Mutations in a minibinder against a CYTH domain-containing protein

The target was a CYTH domain-containing protein from Bacilli.

Target sequence: MSEHLEIEFKTLVSPQDFKRLIDHFAIQKTDFFTQTNHYFDTDDFQLKAQRMGLRIRVLADRGELTLKVPAPEGLLEINDPLSLETANHFIKRNHLPTEGAVAKKLQELGIEIASIHLIGSLKTARAEKQIPQGLLALDESWYNQQHDFELELEVTEAESGKQAFQTLMADLNIPITLAPNKIQRMMRTTAP

Starting binder sequence: DRKIDYDEALRIVEEKGKNPKLREESLKELREMKERGAGPKALEKAFKESPRLWFVGFVLRKR

A model of the two together, with the target as the first chain:
Amino acid sequence: MSEHLEIEFKTLVSPQDFKRLIDHFAIQKTDFFTQTNHYFDTDDFQLKAQRMGLRIRVLADRGELTLKVPAPEGLLEINDPLSLETANHFIKRNHLPTEGAVAKKLQELGIEIASIHLIGSLKTARAEKQIPQGLLALDESWYNQQHDFELELEVTEAESGKQAFQTLMADLNIPITLAPNKIQRMMRTTAP
Amino acid sequence: DRKIDYDEALRIVEEKGKNPKLREESLKELREMKERGAGPKALEKAFKESPRLWFVGFVLRKR
């Protein structure tokens, strides 16, 4: 399946709260894995103008090309799996595949794939844990001399998931700090 | 030397916007803000937060 509806809630957290969360959920250092997101857009930011995001994610042994498109509830993720070699090839060459589900969607949207280039990169150390409320992710990220900590909760239904997220944060005494997504945070700190 | 006014913003969109449909949407948003009499603070906020106008703010930061 090359498409997935993503419904998630997130908050930035302090370094102290991040450590508390690791302890509370009994997360071990070995549960963390590293990913690097390489984000792409046109020079006039046609994807951002439509609230979309495009990335190649590099993991230890593979890559993923992902286009996120707004949906009434959440984001539609369109994914093309890549081998690690293929992902690194496109990143180094600063261009994108012209075949696959992402390419088809970009063409449907009238976006010239050849005009899309790398706009920045963000590294994340992530630990994931399935909890009753959904899929929890604890993220430590680095971009443009910046460093932050984030909690994400992916859910299957928007209204009940929102309530579960709010209850979880209140129970843990973590204030919900709304923040732009990772690409927006990276772009706000990118020198022109 | 940083100037943020409607005329400069409109000019950046017209000169730098490469997708005709999205360019027109950006121009429309600026014209509507100008028609409503939205002040300089509202324009600065739009450059930070509006998907259609974010690249205008990006171009201005290059200066």
């Amino acid at each position: 399946m090359s498409e997935h509806l993503e419904i998630e809630f997130k908050t930035l957290v302090s370094p102290q709260d991040f450590k508390r969360l690791i302890d509370h959920f009994a997360i071990q250092k070995t549960d963390f894995f590293t990913q690097t997101n390489h984000y792409f857009d046109t020079d006039d930011f046609q994807l951002k103008a439509q609230r979309m995001g495009l990335r190649i994610r590099v993991l230890a042994d593979r890559g993923e090309l992902t286009l996120k498109v707004p949906a009434p509830e959440g984001l539609l993720e369109i994914n093309d799996p890549l081998s690690l070699e293929t992902a690194n090839h496109f990143i180094k060459r600063n261009h994108l595949p012209t075949e696959g589900a992402v390419a088809k969607k970009l063409q449907e949207l009238g976006i010239e794939i050849a005009s899309i280039h790398l706009i920045g990169s963000l590294k994340t150390a992530r630990a994931e844990k399935q909890i009753p409320q959904g899929l929890l992710a604890l993220d430590e990220s680095w971009y443009n001399q910046q460093h932050d900590f984030e909690l994400e909760l992916e859910v299957t239904e928007a209204e009940s998931g929102k309530q579960a997220f709010q209850t979880l944060m209140a129970d843990l005494n973590i204030p919900i700090t709304l923040a732009p997504n990772k690409i927006q945070r990276m772009m706000r700190t990118t020198a022109p | 030397d940083r100037k943020i006014d409607y005329d400069e913003a409109l000019r950046i969109v017209e000169e730098k916007g490469k997708n005709p449909k999205l360019r027109e949407e950006s121009l429309k948003e600026l014209r509507e803000m100008k028609e409503r009499g939205a002040g300089p603070k509202a324009l600065e906020k739009a450059f930070k937060e509006s998907p259609r106008l974010w690249f205008v703010g990006f171009v201005l930061r290059k200066r």

All structures and outcomes described here were predicted by computation, and none was measured.

Design 1. Predicted affinity for the Phe58Trp variant went up relative to the starting binder, the first baseline. Phe58, in the binder's fourth helix, had rested against the target's Phe45 and Met187. Tryptophan kept those partners and also reached the target's Thr190 and Pro192, so its larger ring system probably covered more of this mostly nonpolar patch. This design became the baseline.

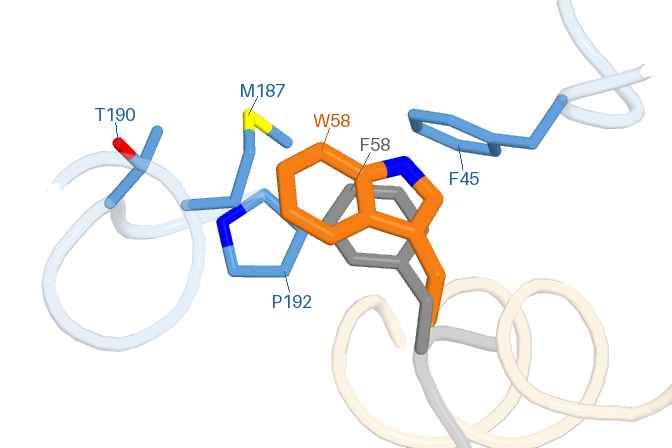
Phe58Trp, with the old side chain in gray, the new one in orange, and target residues Phe45, Met187, Thr190 and Pro192 in blue. Dashes in these pictures mark polar contacts in a single prediction; the description keeps to bonds found in a majority of the models.

Design 2. The Asn19Leu variant, set against the baseline, was predicted to be a far weaker binder. Asn19, in a binder loop, lay against the target's Gln46 and had hydrogen-bonded to it in the starting model. The variant could not be placed reliably on the target. Leucine is similar in size but has no amide, which suggested that polarity mattered here. Asn19 was kept.

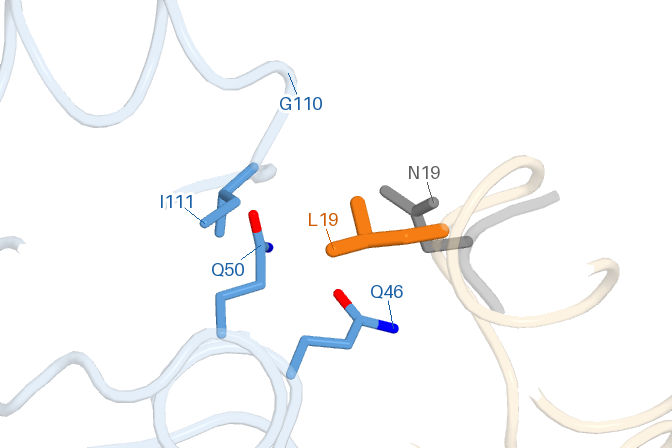
Asn19Leu, shown with target residues Gln46, Gln50, Gly110 and Ile111.

Design 3. With Phe55Asn, binding was expected to be severely compromised. Phe55, in the binder's fourth helix, had packed against the target's Asp44 and Phe45, and no dependable complex was obtained with asparagine in its place. A short, polar amide probably could not replace the broad ring surface presented to the target's phenylalanine. The baseline was unchanged.

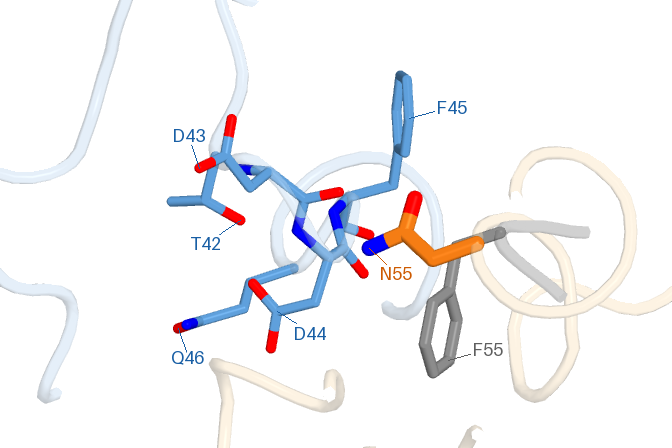
Phe55Asn overlaid on the baseline's pose, with target residues Thr42, Asp43, Asp44, Phe45 and Gln46.

Design 4. Predicted affinity for the Phe55Arg variant fell sharply. A positive charge might have seemed a good match for the target's Asp43 and Asp44, but the variant had no well-defined binding position. Together with the asparagine result, this suggested that ring packing against the target's Asp44 and Phe45 was worth more than a possible polar interaction. Phe55 stayed.

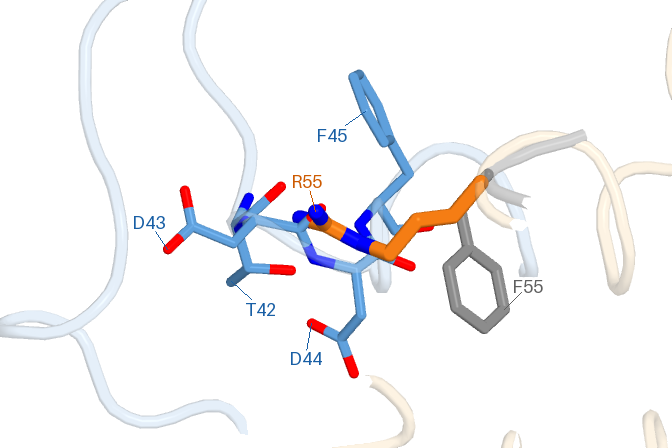
Phe55Arg overlaid on the baseline's pose, with target residues Thr42, Asp43, Asp44 and Phe45.

Design 5. Compared with the baseline, the Pro51Val variant was modelled as a much weaker binder. Pro51 sat in a binder loop and touched the target's Ala49 and Arg51, whereas the valine variant's placement was too uncertain to interpret. Valine is also small and nonpolar, so the loss may have come from removing proline's ring, which restricts the backbone and can hold a loop in shape. The mutation was dropped.

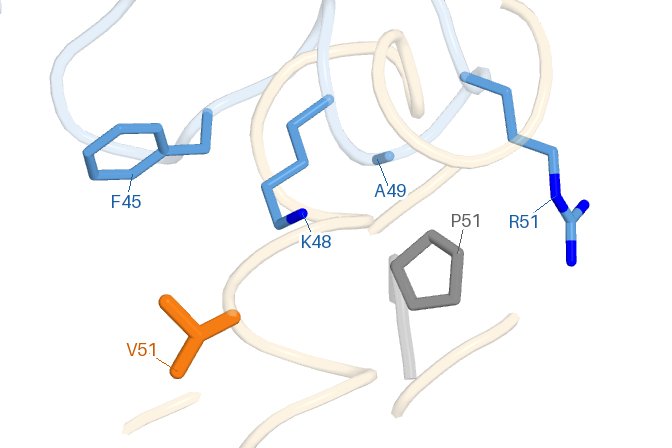
Pro51Val overlaid on the baseline's pose, with target residues Phe45, Lys48, Ala49 and Arg51.

Design 6. Making Leu22Phe was predicted to impair binding greatly. Leu22, in the binder's second helix, had fitted against Gln46, Ala49 and Gln50 on a target helix. No trustworthy arrangement of the two proteins emerged with phenylalanine, whose rigid ring was perhaps too bulky for that space. The baseline kept leucine.

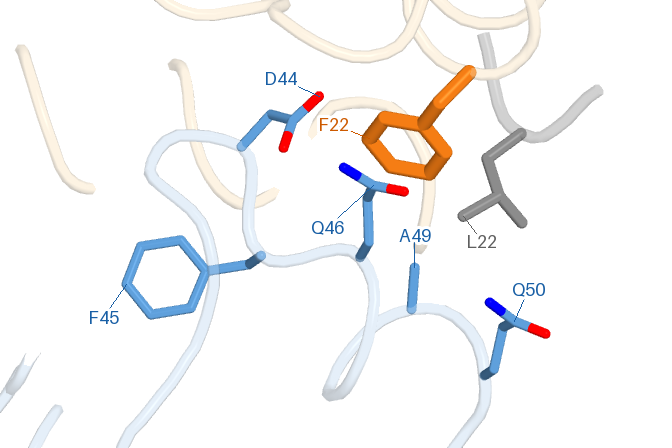
Leu22Phe, shown with target residues Asp44, Phe45, Gln46, Ala49 and Gln50.

Design 7. Computed affinity for the Trp58Tyr variant went down. Tyrosine still met the target's Phe45 and Met187 but no longer reached Thr190 or Pro192, the same pattern as the original phenylalanine. A single aromatic ring thus appeared sufficient for the inner part of the patch, while tryptophan's fused rings extended across it. Trp58 was retained.

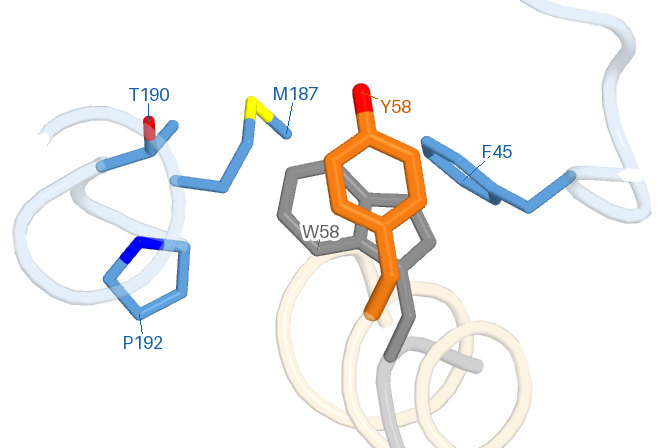
Trp58Tyr, shown with target residues Phe45, Met187, Thr190 and Pro192.

Design 8. The Pro51Leu variant was a far weaker predicted binder than the baseline. It gave no reliable complex, so what replaced proline's contacts with the target's Ala49 and Arg51 was unknown. Since leucine, like valine, failed to substitute, proline's shape or backbone restraint seemed more important than its hydrophobicity alone. Proline remained.

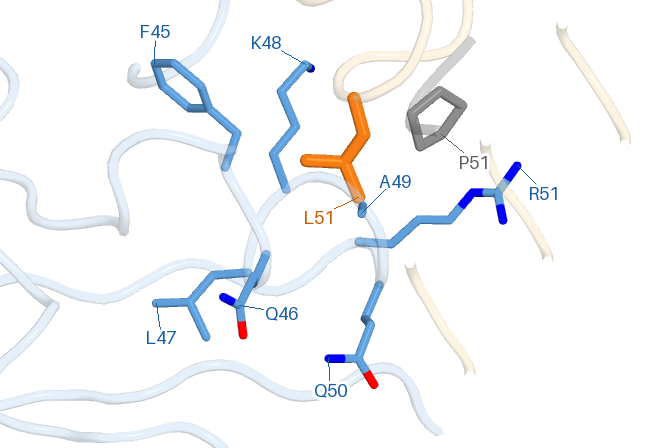
Pro51Leu overlaid on the baseline's pose, with target residues Phe45 through Arg51.

Design 9. With Arg61Leu, binding was expected to be compromised. Arg61, near the end of the binder's fourth helix, had leaned on the target's Pro192, while leucine made no lasting contact with the target. The binder's Trp58 and Lys62 also lost touch with Pro192. The long arginine side chain may therefore have helped hold the end of the target chain against this helix. The mutation was not carried forward.

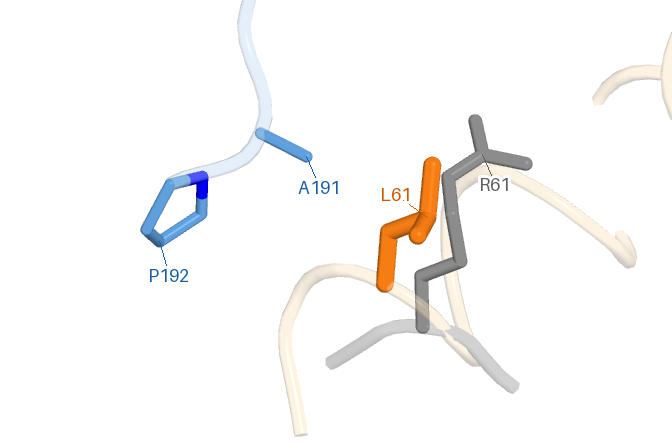
Arg61Leu, shown with target residues Ala191 and Pro192.

Design 10. Predicted affinity for the Leu22Thr variant dropped steeply. Leucine's packing against the target's Gln46, Ala49 and Gln50 gave way to a complex with no settled geometry. Threonine is shorter and carries a hydroxyl group, so it probably offered too little nonpolar surface. Alongside the phenylalanine result, this pointed to a need for a medium-sized aliphatic side chain. The baseline stood.

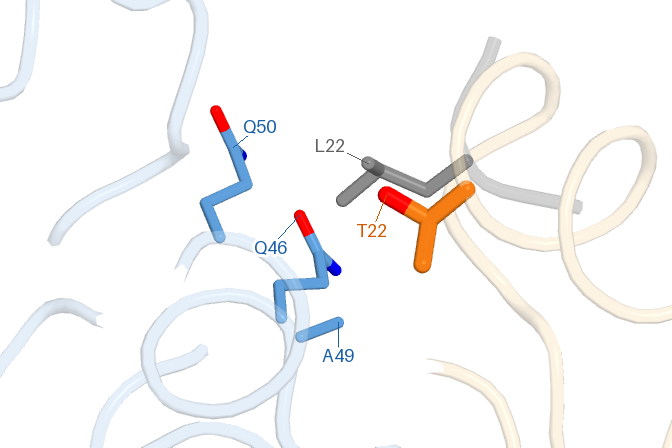
Leu22Thr, shown with target residues Gln46, Ala49 and Gln50.

Design 11. Set against the baseline, the Trp58Arg variant was computed to be a much weaker binder. Tryptophan had spanned the target's Phe45, Met187, Thr190 and Pro192, and without it the binder could not be positioned with confidence. Arginine is large too, but its flexibility and charge probably made it a poor partner for this largely hydrophobic surface. Tryptophan was kept.

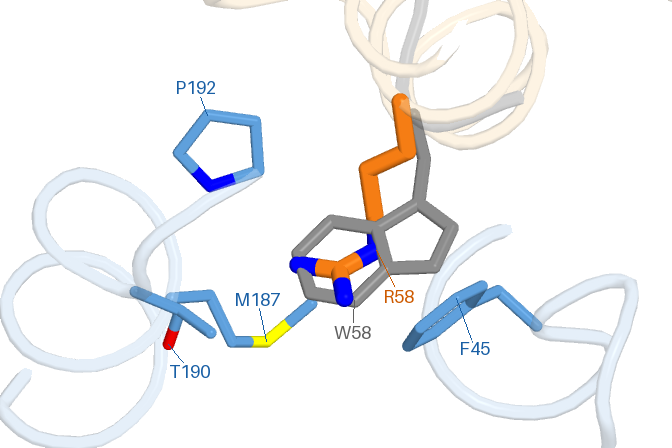
Trp58Arg, shown with target residues Phe45, Met187, Thr190 and Pro192.

Design 12. Introducing Lys62Glu was predicted to damage binding severely. Lys62, in the binder's fourth helix, had touched only the target's Pro192, and the variant yielded no dependable model of the complex. That modest contact did not explain so large a loss, although the reversal of charge may have contributed. Lys62 stayed in the baseline.

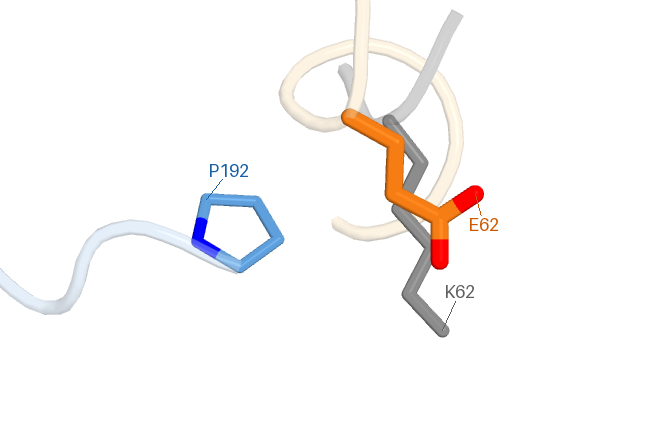
Lys62Glu, shown with target residue Pro192.

Design 13. Predicted affinity for the Leu22Ile variant rose. Isoleucine kept leucine's contacts with the target's Gln46 and Gln50 but lacked the one with Ala49 in this model, so the contacts alone did not account for the gain. Isoleucine branches close to the backbone, as threonine does, yet has leucine's size and nonpolar character, and that combination may have fitted better. This design, carrying Trp58 and Ile22, became the baseline.

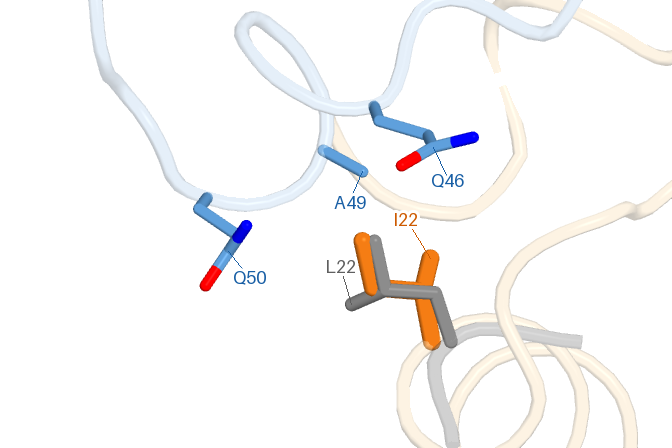
Leu22Ile, shown with target residues Gln46, Ala49 and Gln50.

Design 14. The Gly17Gln variant was modelled as a stronger binder than the baseline. Gly17, in a binder loop, had only grazed the target's Asp44. Glutamine packed against that residue and formed a hydrogen bond to its backbone, while the binder's neighboring Lys18 gave up its own packing there. The new interactions apparently outweighed that loss. Gln17 joined Ile22 and Trp58 in the baseline.

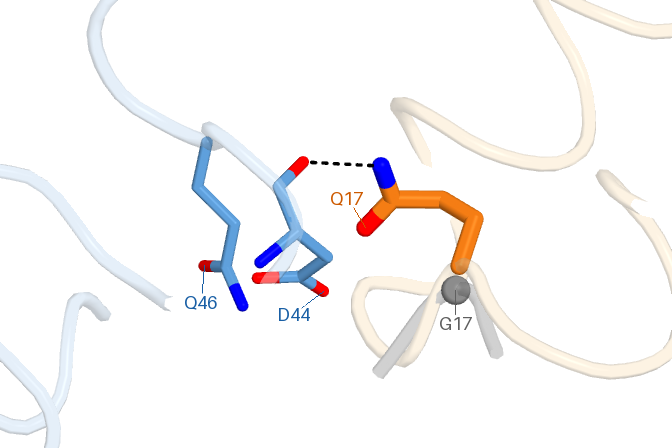
Gly17Gln, shown with target residues Asp44 and Gln46.

Design 15. With Gly39Asp, binding was expected to be essentially untouched. Position 39 lay in a binder loop away from the interface, and neither glycine nor aspartate made a persistent contact with the target. That distance probably explained why an added side chain and charge mattered so little. The baseline kept glycine.

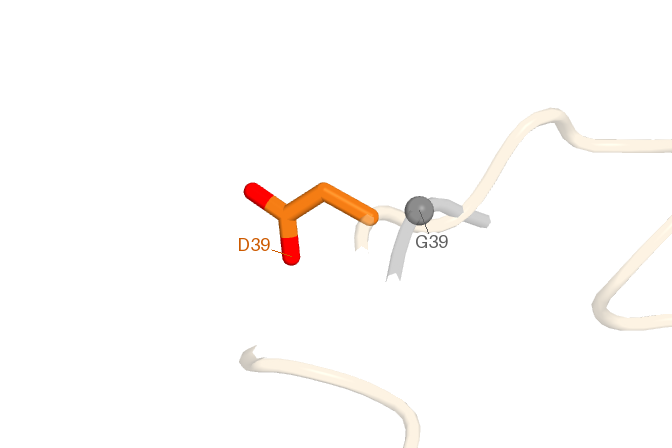
Gly39Asp, with no target residue near enough to be drawn.

Design 16. Predicted affinity went down when Trp58Arg was made again, now on the baseline containing Gln17 and Ile22. Arginine touched the target's Phe45 but lost Met187, Thr190 and Pro192, and the binder's Phe55 also came away from Phe45. The penalty was smaller than in design 11, and this time the complex could be modelled. The intervening mutations may have steadied the interface, though their separate roles were not tested. Trp58 was retained.

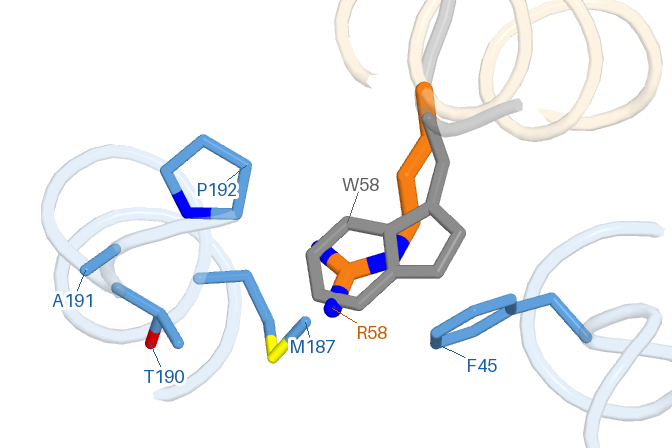
Trp58Arg, shown with target residues Phe45, Met187, Thr190, Ala191 and Pro192.

Design 17. The Pro51Trp variant, compared with the baseline, was predicted to be a weaker binder. Tryptophan preserved the contacts with the target's Ala49 and Arg51 and added Lys48 and Gln184, so a wider footprint did not ensure a better outcome. The extra packing may have only partly offset the loss of proline's shape and rigidity. The drop was milder than with valine or leucine, but those were made on an earlier baseline. Pro51 was kept.

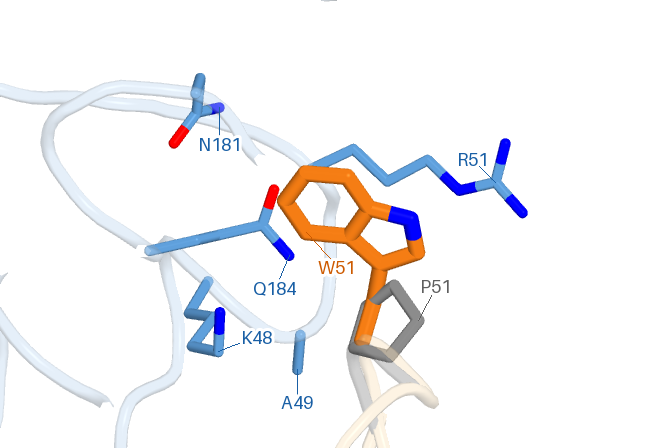
Pro51Trp, shown with target residues Lys48, Ala49, Arg51, Asn181 and Gln184.

The best design overall was design 14, Gly17Gln + Leu22Ile + Phe58Trp. Its predicted binding was far better than that of the starting binder, and its interface was modelled with confidence.

Final binder sequence: DRKIDYDEALRIVEEKQKNPKIREESLKELREMKERGAGPKALEKAFKESPRLWFVGWVLRKR

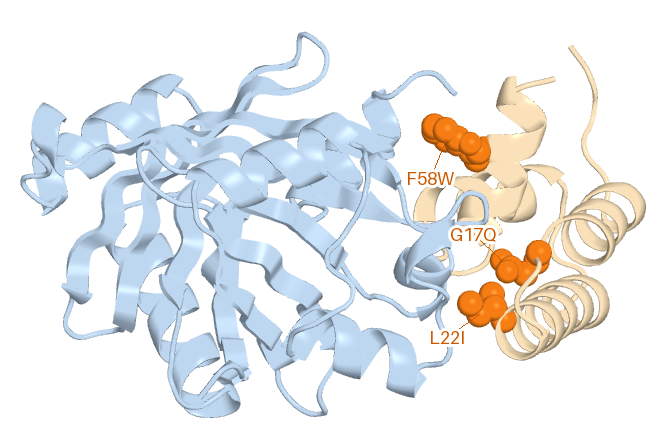
The whole final complex, with the target in pale blue, the binder in pale orange, and the side chains changed by Gly17Gln + Leu22Ile + Phe58Trp as orange spheres.

For this target, the predictions favored an aromatic face on the binder's fourth helix, gathered around the target's Phe45. Binder Trp54, which was never varied, also met the target's Lys48, Met187 and Arg188, while binder Phe55 covered Asp44. At position 58, tryptophan did best of the residues tried, reaching across the target's Met187 to Thr190 and Pro192. Farther along the helix, the long, positively charged Arg61 and Lys62 both touched the target's Pro192 and were preferred to their replacements.

Along the target's stretch from Asp44 to Arg51, the predictions favored a mixture of polar and closely fitting nonpolar residues. Amide side chains suited binder positions 17 and 19, which hydrogen-bonded to the target's Asp44 backbone and to Gln46 respectively, with a backbone hydrogen bond from binder Lys18 to Asp44 between them. Position 22 called for a medium-sized aliphatic residue, preferably isoleucine, against the target's Gln46, Ala49 and Gln50. Position 51 called for proline against Ala49 and Arg51.

The predictions argued against replacing the binder's aromatic rings at 55 and 58 with polar or charged side chains, placing an aromatic or small polar residue at 22, and exchanging Pro51 for other hydrophobic residues. They also disfavored leucine at 19 or 61 and glutamate at 62.